A lone arginine stands among the mostly uncharged side chains of this site on RuvC, the bacterial endonuclease that resolves Holliday junctions. The structures described here, and every effect on binding, are computed rather than measured.

Target sequence: MRILGIDPGLATIGIGIVARDGAGKQRAEDWLTITTPAGLPLPERLQEIQRDLDEFLHANPVDLAVVERLFFAVNEQSALDVAQARGVLVCALARRGIPVIEPTPLQMKLAITGDGKADKRQVQTMIVRLLGLQEIPRPDDAADALALALYGALIHGSPLIAAAQPPAAPPRPTRARRTTRAARASR

Starting minibinder: MSELEKILEQAERKYEENRDVLEEIGADSDEEITLEEFIINYLMYVNGGYKSFEEMLDAIREALR

Modelled complex:
């Protein structure tokens, strides 16, 4: 089973693949980044992201994708940029029929370190330990993507770790149906 | 050595000290409890996710049932 982790961004997107074997052992198979130049207009940057992800997925079939759930920060422009890039990434996954899970930072940290308040260094230490790496992967965006992939491998592949997780937050209440898109979703 | 690294060493010792119990728990499900799975549960125990080491072992039993 091969799990893809994606750390969304406009300038830099982290990519990581974890393989889980039949004996329940997980290993890092690959990690990299997709980058776009700040000088390109937004539509061209998004097109580059789509192209590069499509090429990667064509060469690297995966069974599950893990994309961190967005939480808005004080920098709303940065959050919008990430949300737009994330939309492109999720769409590419959906076109290929790849299921997507969306952990919160708390869920990811708890599953990997046993501590929902873990800092970045602690998460990186556990990635090295649980994936059998010799050193912390670089760059940080790729390491973050490996953490997300590792989360997917642990939750999907281990009843012991899945049972120890806090319950997911309740779904946000559904508002009144949107126009045409709501009608299509009901099919 | 960081506090996390010290705890990881403790977890490894506890895994080995409890190997027979963990093998007994896993035998009924044909599943081996890996060191990696034990470490994550042990970290939860140290961080207050279980009331005792025995409660952690009981949770492992229930998860494999």
């Amino acid at each position: 089973m091969r799990i893809l982790g994606i750390d969304p961004g406009l300038a830099t997107i982290g990519i990581g693949i974890v393989a889980r074997d039949g004996a329940g052992k997980q290993r890092a198979e690959d990690w990299l980044t997709i980058t776009t130049p700040a000088g390109l207009p937004l539509p061209e940057r998004l097109q580059e992201i789509q192209r590069d992800l499509d090429e990667f997925l064509h060469a690297n079939p995966v069974d599950l994708a893990v994309v961190e759930r967005l939480f808005f920060a004080v920098n709303e422009q940065s959050a919008l940029d990430v949300a737009q890039a994330r939309g492109v990434l999720v769409c590419a996954l959906a076109r290929r029929g790849i299921p997507v899970i969306e952990p919160t930072p708390l869920q990811m940290k708890l599953a990997i370190t046993g501590d929902g308040k873990a800092d970045k260094r602690q998460v990186q230490t556990m990635i090295v330990r649980l994936l059998g790496l010799q050193e912390i992967p670089r760059p940080d965006d790729a390491a973050d993507a490996l953490a997300l992939a590792l989360y997917g491998a642990l939750i999907h592949g281990s009843p012991l770790i899945a049972a120890a997780q806090p319950p997911a937050a309740p779904p946000r209440p559904t508002r009144a149906r949107r126009t045409t898109r709501a009608a299509r979703a009901s099919r | 050595m960081s506090e996390l690294e010290k705890i990881l060493e403790q977890a490894e010792r506890k895994y080995e000290e409890n190997r027979d119990v963990l093998e007994e728990i896993g035998a009924d499900s044909d599943e081996e409890i890996t060191l990696e799975e034990f470490i994550i549960n042990y970290l939860m125990y140290v961080n207050g996710g279980y009331k005792s080491f025995e409660e952690m072992l009981d949770a492992i039993r229930e998860a494999l049932r």

The binder has 65 residues, so any higher residue number belongs to the target. Each step is made on the best design so far, called the reference, and compared with it.

## Step 1: L4→F

L4→F, in the binder's first helix, gives a far better predicted binder. The starting design has no reliably modelled placement, whereas F4 lies against the target's Q122, T125 and M126. The broad ring probably supplies enough nonpolar surface to anchor the binder on this helix. The variant becomes the reference.

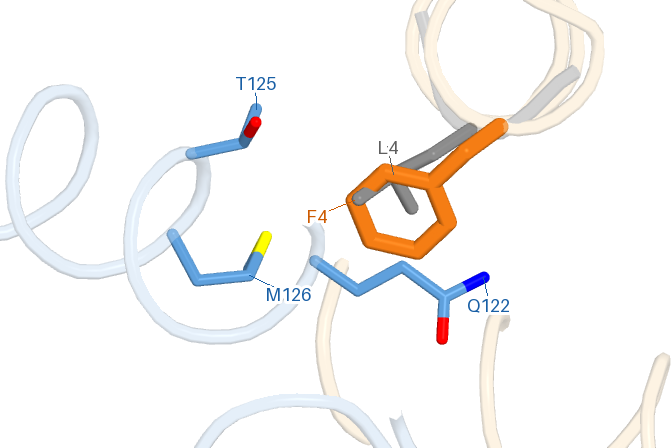
L4→F beside target Q122, T125 and M126, with the old side chain gray, the new one orange and target residues blue. These views use one predicted model apiece and draw its polar contacts as dashes; only those that persist from model to model count as bonds in the text.

## Step 2: N47→Q

N47→Q, in helix 2, ranks worse. Both amides rest against D115 in a target loop, so the contacts do not explain the cost of the extra methylene. N47 stays.

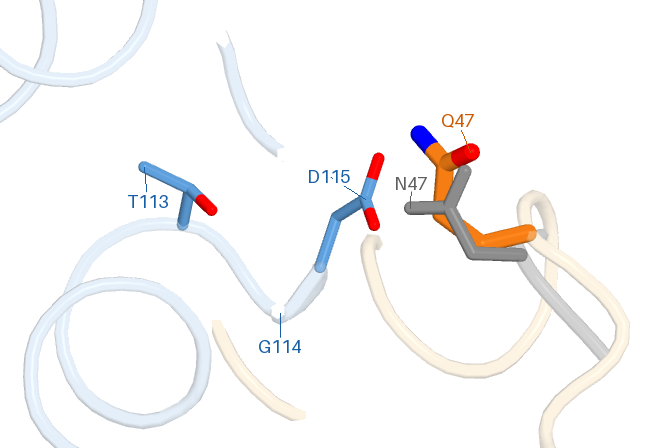
N47→Q near target T113, G114 and D115.

## Step 3: F4→T

F4→T, in helix 1, is a large predicted loss. With the ring gone from Q122, T125 and M126, the binder again lacks a dependable placement. Neither threonine nor leucine does what phenylalanine does, suggesting a need for aromatic bulk, and F4 is retained.

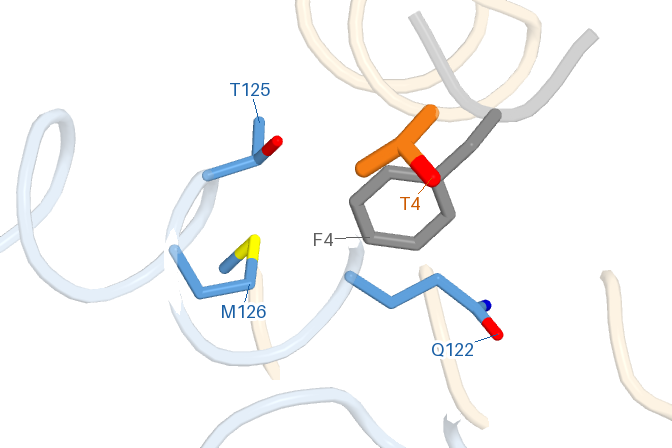
F4→T with target Q122, T125 and M126.

## Step 4: M44→I

M44→I, in helix 2, leaves the ranking about the same. Methionine reaches the target's L110 and A164, while the shorter isoleucine meets G114, apparently an even trade. The reference keeps M44.

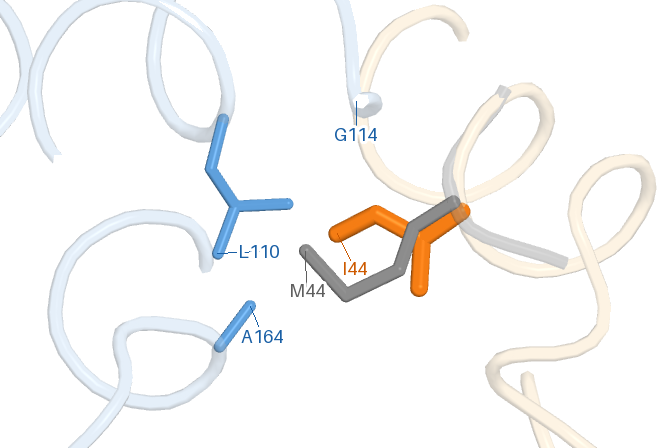
M44→I among target L110, G114 and A164.

## Step 5: L43→V

L43→V, also in helix 2, is predicted to strengthen binding. Leucine touches T113 and M126; valine keeps T113 and exchanges M126 for G114, while binder N47 loses its steady contact with D115. A compact side chain may fit more closely where the target's helix ends in glycine. V43 is carried forward.

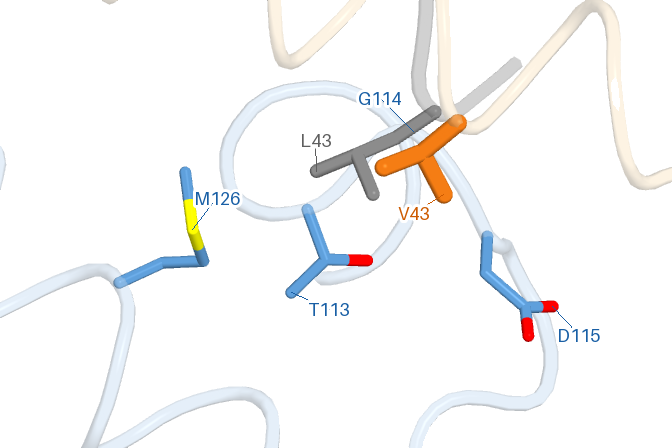
L43→V beside target T113, G114, D115 and M126.

## Step 6: L35→Y

The helix 2 replacement L35→Y is computed to be unfavorable. Leucine only grazes the target's arginine, R129, whereas tyrosine hydrogen-bonds to it. Elsewhere, binder L8 gains contact with R129, I40 with L154 and N41 with L160, but I39 loses R129 and L64 loses L160. The rearrangement may cost more than the hydrogen bond returns, and L35 remains.

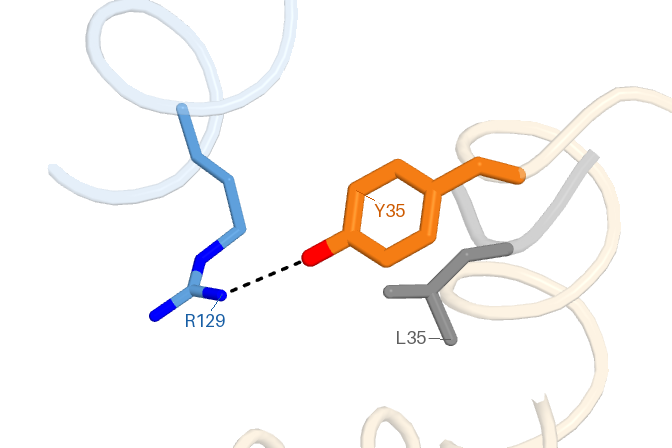
L35→Y next to target R129.

## Step 7: E31→Y

E31→Y, in the loop before helix 2, is a predicted gain. Glutamate has no lasting target partner, but tyrosine settles against P159, and binder E37 picks up L160. Aromatic rings pair well with proline, which plausibly accounts for the benefit. Y31 joins the reference.

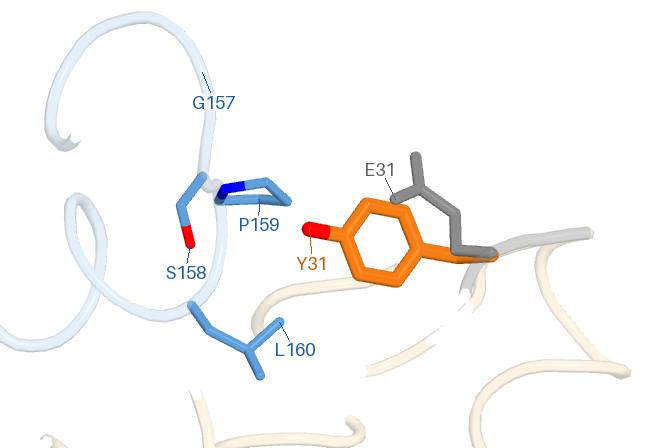
E31→Y alongside target G157, S158, P159 and L160.

## Step 8: L22→V

L22→V, in helix 1, makes no appreciable predicted difference. Neither side chain steadily engages the target, and the loss of binder M44's contact with G114 appears to matter little. The replacement is not kept.

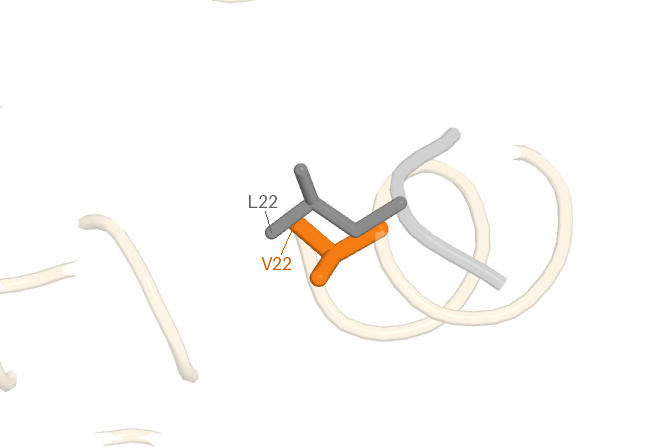
L22→V, with no target residue near enough to be drawn.

## Step 9: L8→F/I40→F/N41→K

L8→F/I40→F/N41→K, across helices 1 and 2, yields a far poorer predicted binder. F8 adds R129 to leucine's contact with M126, and K41 leans on L160, which asparagine only skims. I40 sits against the hydrophobic I112, L130 and I161; F40 keeps only I161 of these and turns toward A111, G114 and A164. A poor fit of that ring is plausible, but the replacements are not tested separately. All are dropped.

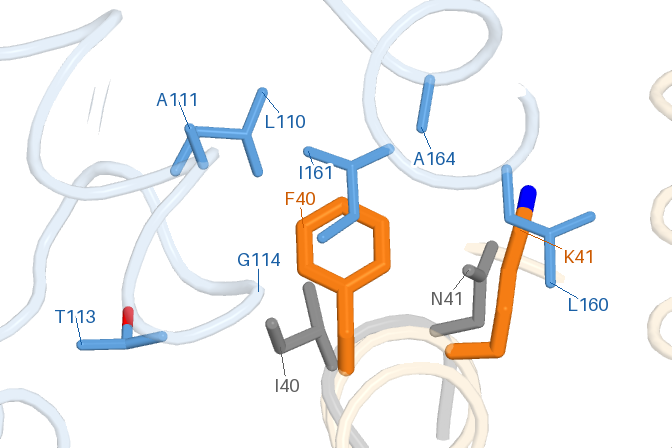
I40→F/N41→K with target residues including A111, G114, L160, I161 and A164.

## Step 10: I40→T

I40→T, in helix 2, is predicted to weaken binding. Threonine gives up I112, L130 and I161 and touches T113 instead. It is branched like isoleucine but smaller and polar, so it probably leaves the hydrophobic patch poorly covered. I40 stays.

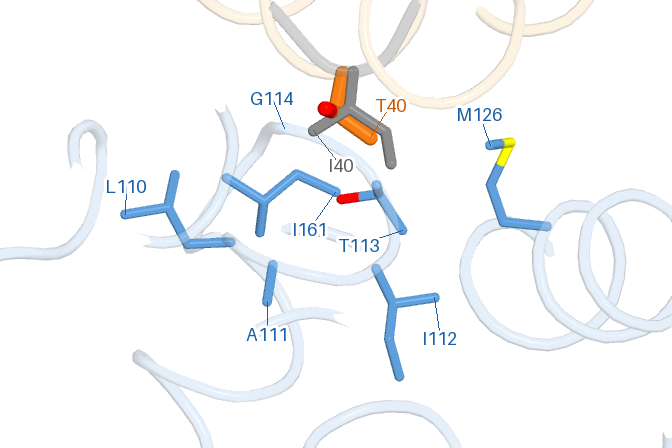
I40→T amid target residues including I112, T113, M126 and I161.

## Step 11: E9→L/E36→D/M44→K

E9→L/E36→D/M44→K ranks about level with the reference. Position 9, in helix 1, has no steady target contact either way. In helix 2, D36 keeps glutamate's contact with L130 and adds a salt bridge to R129, while K44 keeps G114, loses L110 and hydrogen-bonds to the backbone of A164. Binder Y31 also gains L160, and N47 regains D115. The new polar contacts may only repay lost packing and the cost of shedding water. The set is not adopted.

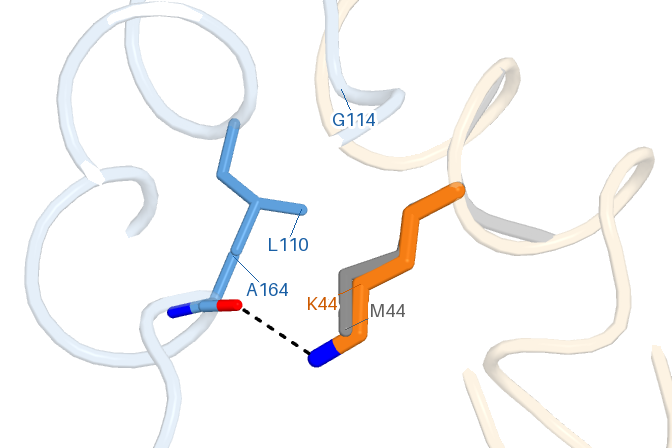
M44→K near target L110, G114 and A164.

## Step 12: I40→S/M44→V/N47→K

I40→S/M44→V/N47→K, all in helix 2, is computed to be strongly unfavorable. S40 retains I161 but loses I112 and L130, and V44 retains G114 but loses L110 and A164. K47 forms a salt bridge with D115, which asparagine only brushes. Lost hydrophobic packing likely outweighs the charge pair, though no single replacement can be blamed. The reference stands.

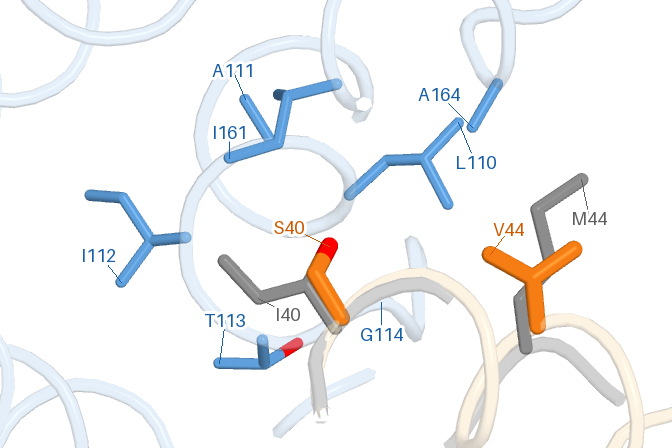
I40→S/M44→V with target residues including L110, I112, G114, I161 and A164.

## Step 13: I40→K

On its own, I40→K in helix 2 ranks far worse. Lysine still reaches I112 and I161, trading L130 for T113; binder E36 gains a salt bridge to R129, and L64 parts from P159. Placing a charge among nonpolar side chains is the likely penalty, consistent with the loss predicted for polar threonine. I40 is kept.

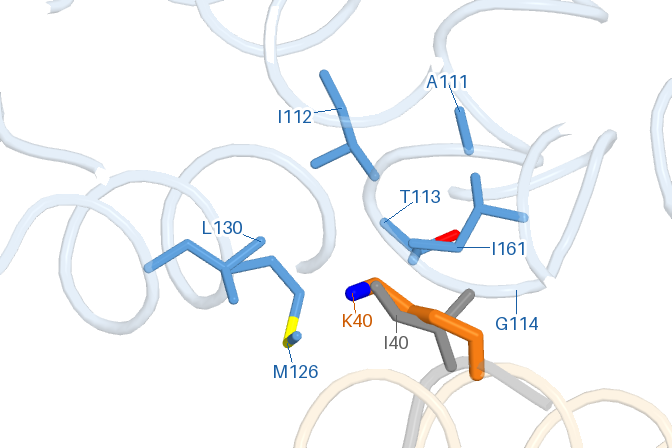
I40→K among target residues including I112, T113, L130 and I161.

## Step 14: I33→V

The loop replacement I33→V is computed to be roughly neutral. Either side chain covers L160, so the extra methyl group seems dispensable. New contacts from binder I40 to T113 and A63 to L160 bring no clear advantage, and I33 remains.

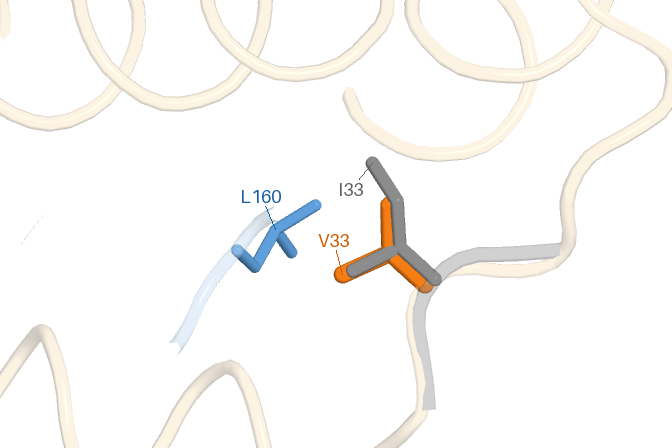
I33→V beside target L160.

## Step 15: Y31→R

Y31→R, in the same loop, is a predicted loss. Where tyrosine rests on P159, arginine makes only glancing contact along G157 to L160, although binder I40 gains T113. Since glutamate also ranks below tyrosine, a ring seems to suit this proline better than a flexible chain of either charge. Y31 stays.

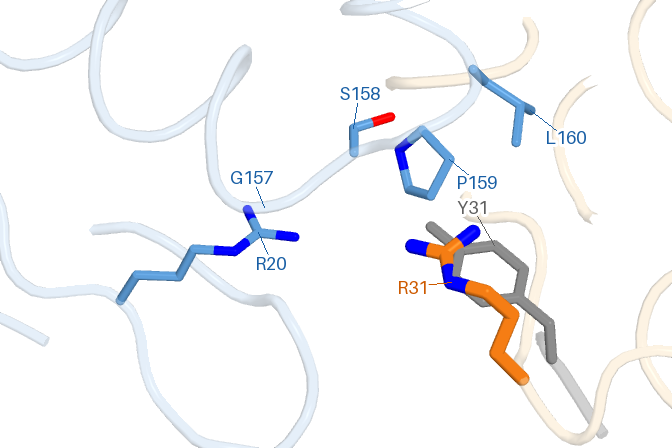
Y31→R with the target's R20, G157, S158, P159 and L160.

## Step 16: A63→Y

With A63→Y, in helix 3, predicted binding is essentially unchanged. Alanine lies at the fringe of P159, L160 and A163, while tyrosine makes fuller contact with L160, A163 and A164. The contacts do not explain why this earns nothing. A63 is retained.

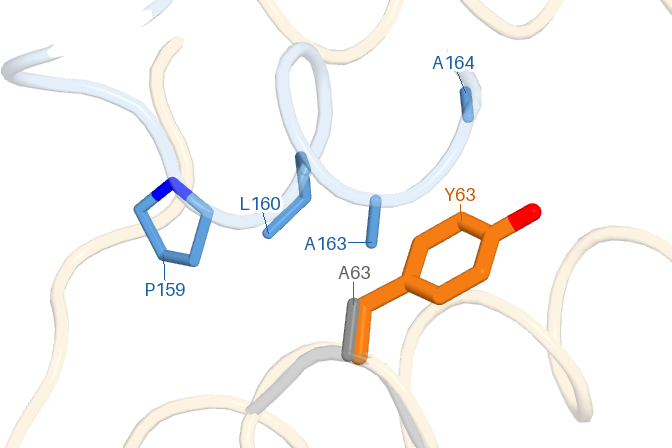
A63→Y near target P159, L160, A163 and A164.

## Step 17: E36→D/I39→S/I60→M

E36→D/I39→S/I60→M produces a better predicted binder. In helix 2, D36 keeps L130 and forms a salt bridge with R129, and S39 hydrogen-bonds to that arginine, where isoleucine only skirts it and M126. In helix 3, M60 takes over isoleucine's contact with L160. Binder F4 gains T113, Y31 gains L160 and I40 gains M126, while E12 loses its salt bridge to R129.

Short polar side chains may hold the arginine in a way that lets nearby hydrophobic residues settle closer. No replacement can be credited alone, however, and D36 also appears in the neutral set of step 11. All three are carried forward.

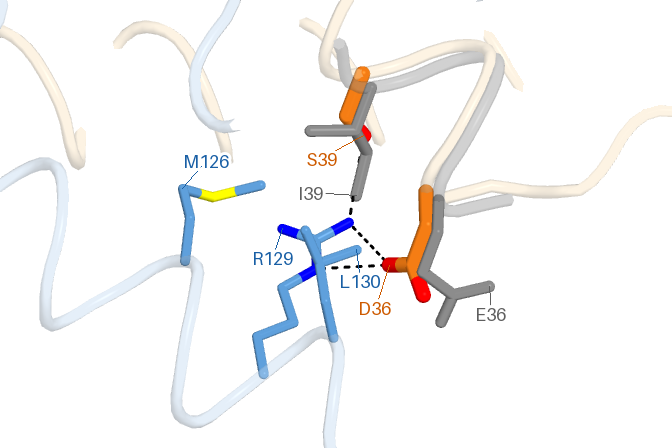
E36→D/I39→S beside target M126, R129 and L130.

## The resulting design

The design from step 17 is the best overall, carrying L4→F/E31→Y/E36→D/I39→S/L43→V/I60→M. It ranks far better than the start, and its interface is predicted with confidence.

Final sequence: MSEFEKILEQAERKYEENRDVLEEIGADSDYEITLDEFSINYVMYVNGGYKSFEEMLDAMREALR

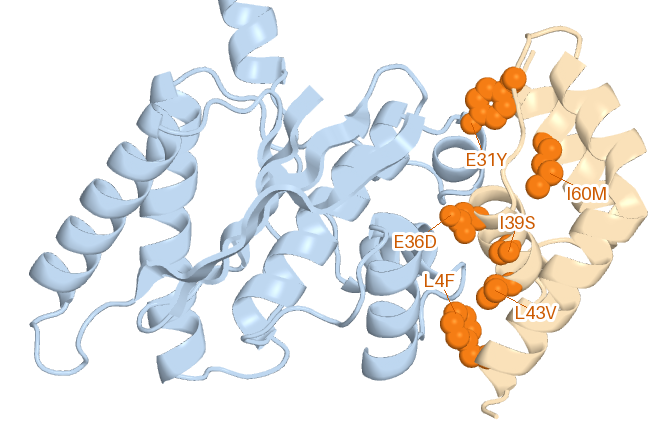
The final complex, with the target pale blue, the binder pale orange and side chains that differ from the start as orange spheres.

## What this target wants

The predictions favor a largely hydrophobic interface, with an aromatic ring at binder position 4 against the target's Q122 and M126, and another at 31 against P159. Position 40 does best with isoleucine, facing I112, T113, M126 and I161, and position 43 with a compact valine beside T113 and G114. Binder I33, M60 and L64 gather around L160. For R129, the favored design offers aspartate at 36 and serine at 39, though their benefit is seen only together with M60.

The predictions argue against leucine or threonine at 4, polar or charged residues at 40, charged residues at 31, tyrosine at 35 and glutamine at 47. Phenylalanine at 40 is suspect, but appears only in combination. Positions 22, 33, 44 and 63 tolerate the single replacements tried. An added hydrogen bond or salt bridge does not ensure a predicted gain, particularly when the nonpolar fit at position 40 is given up.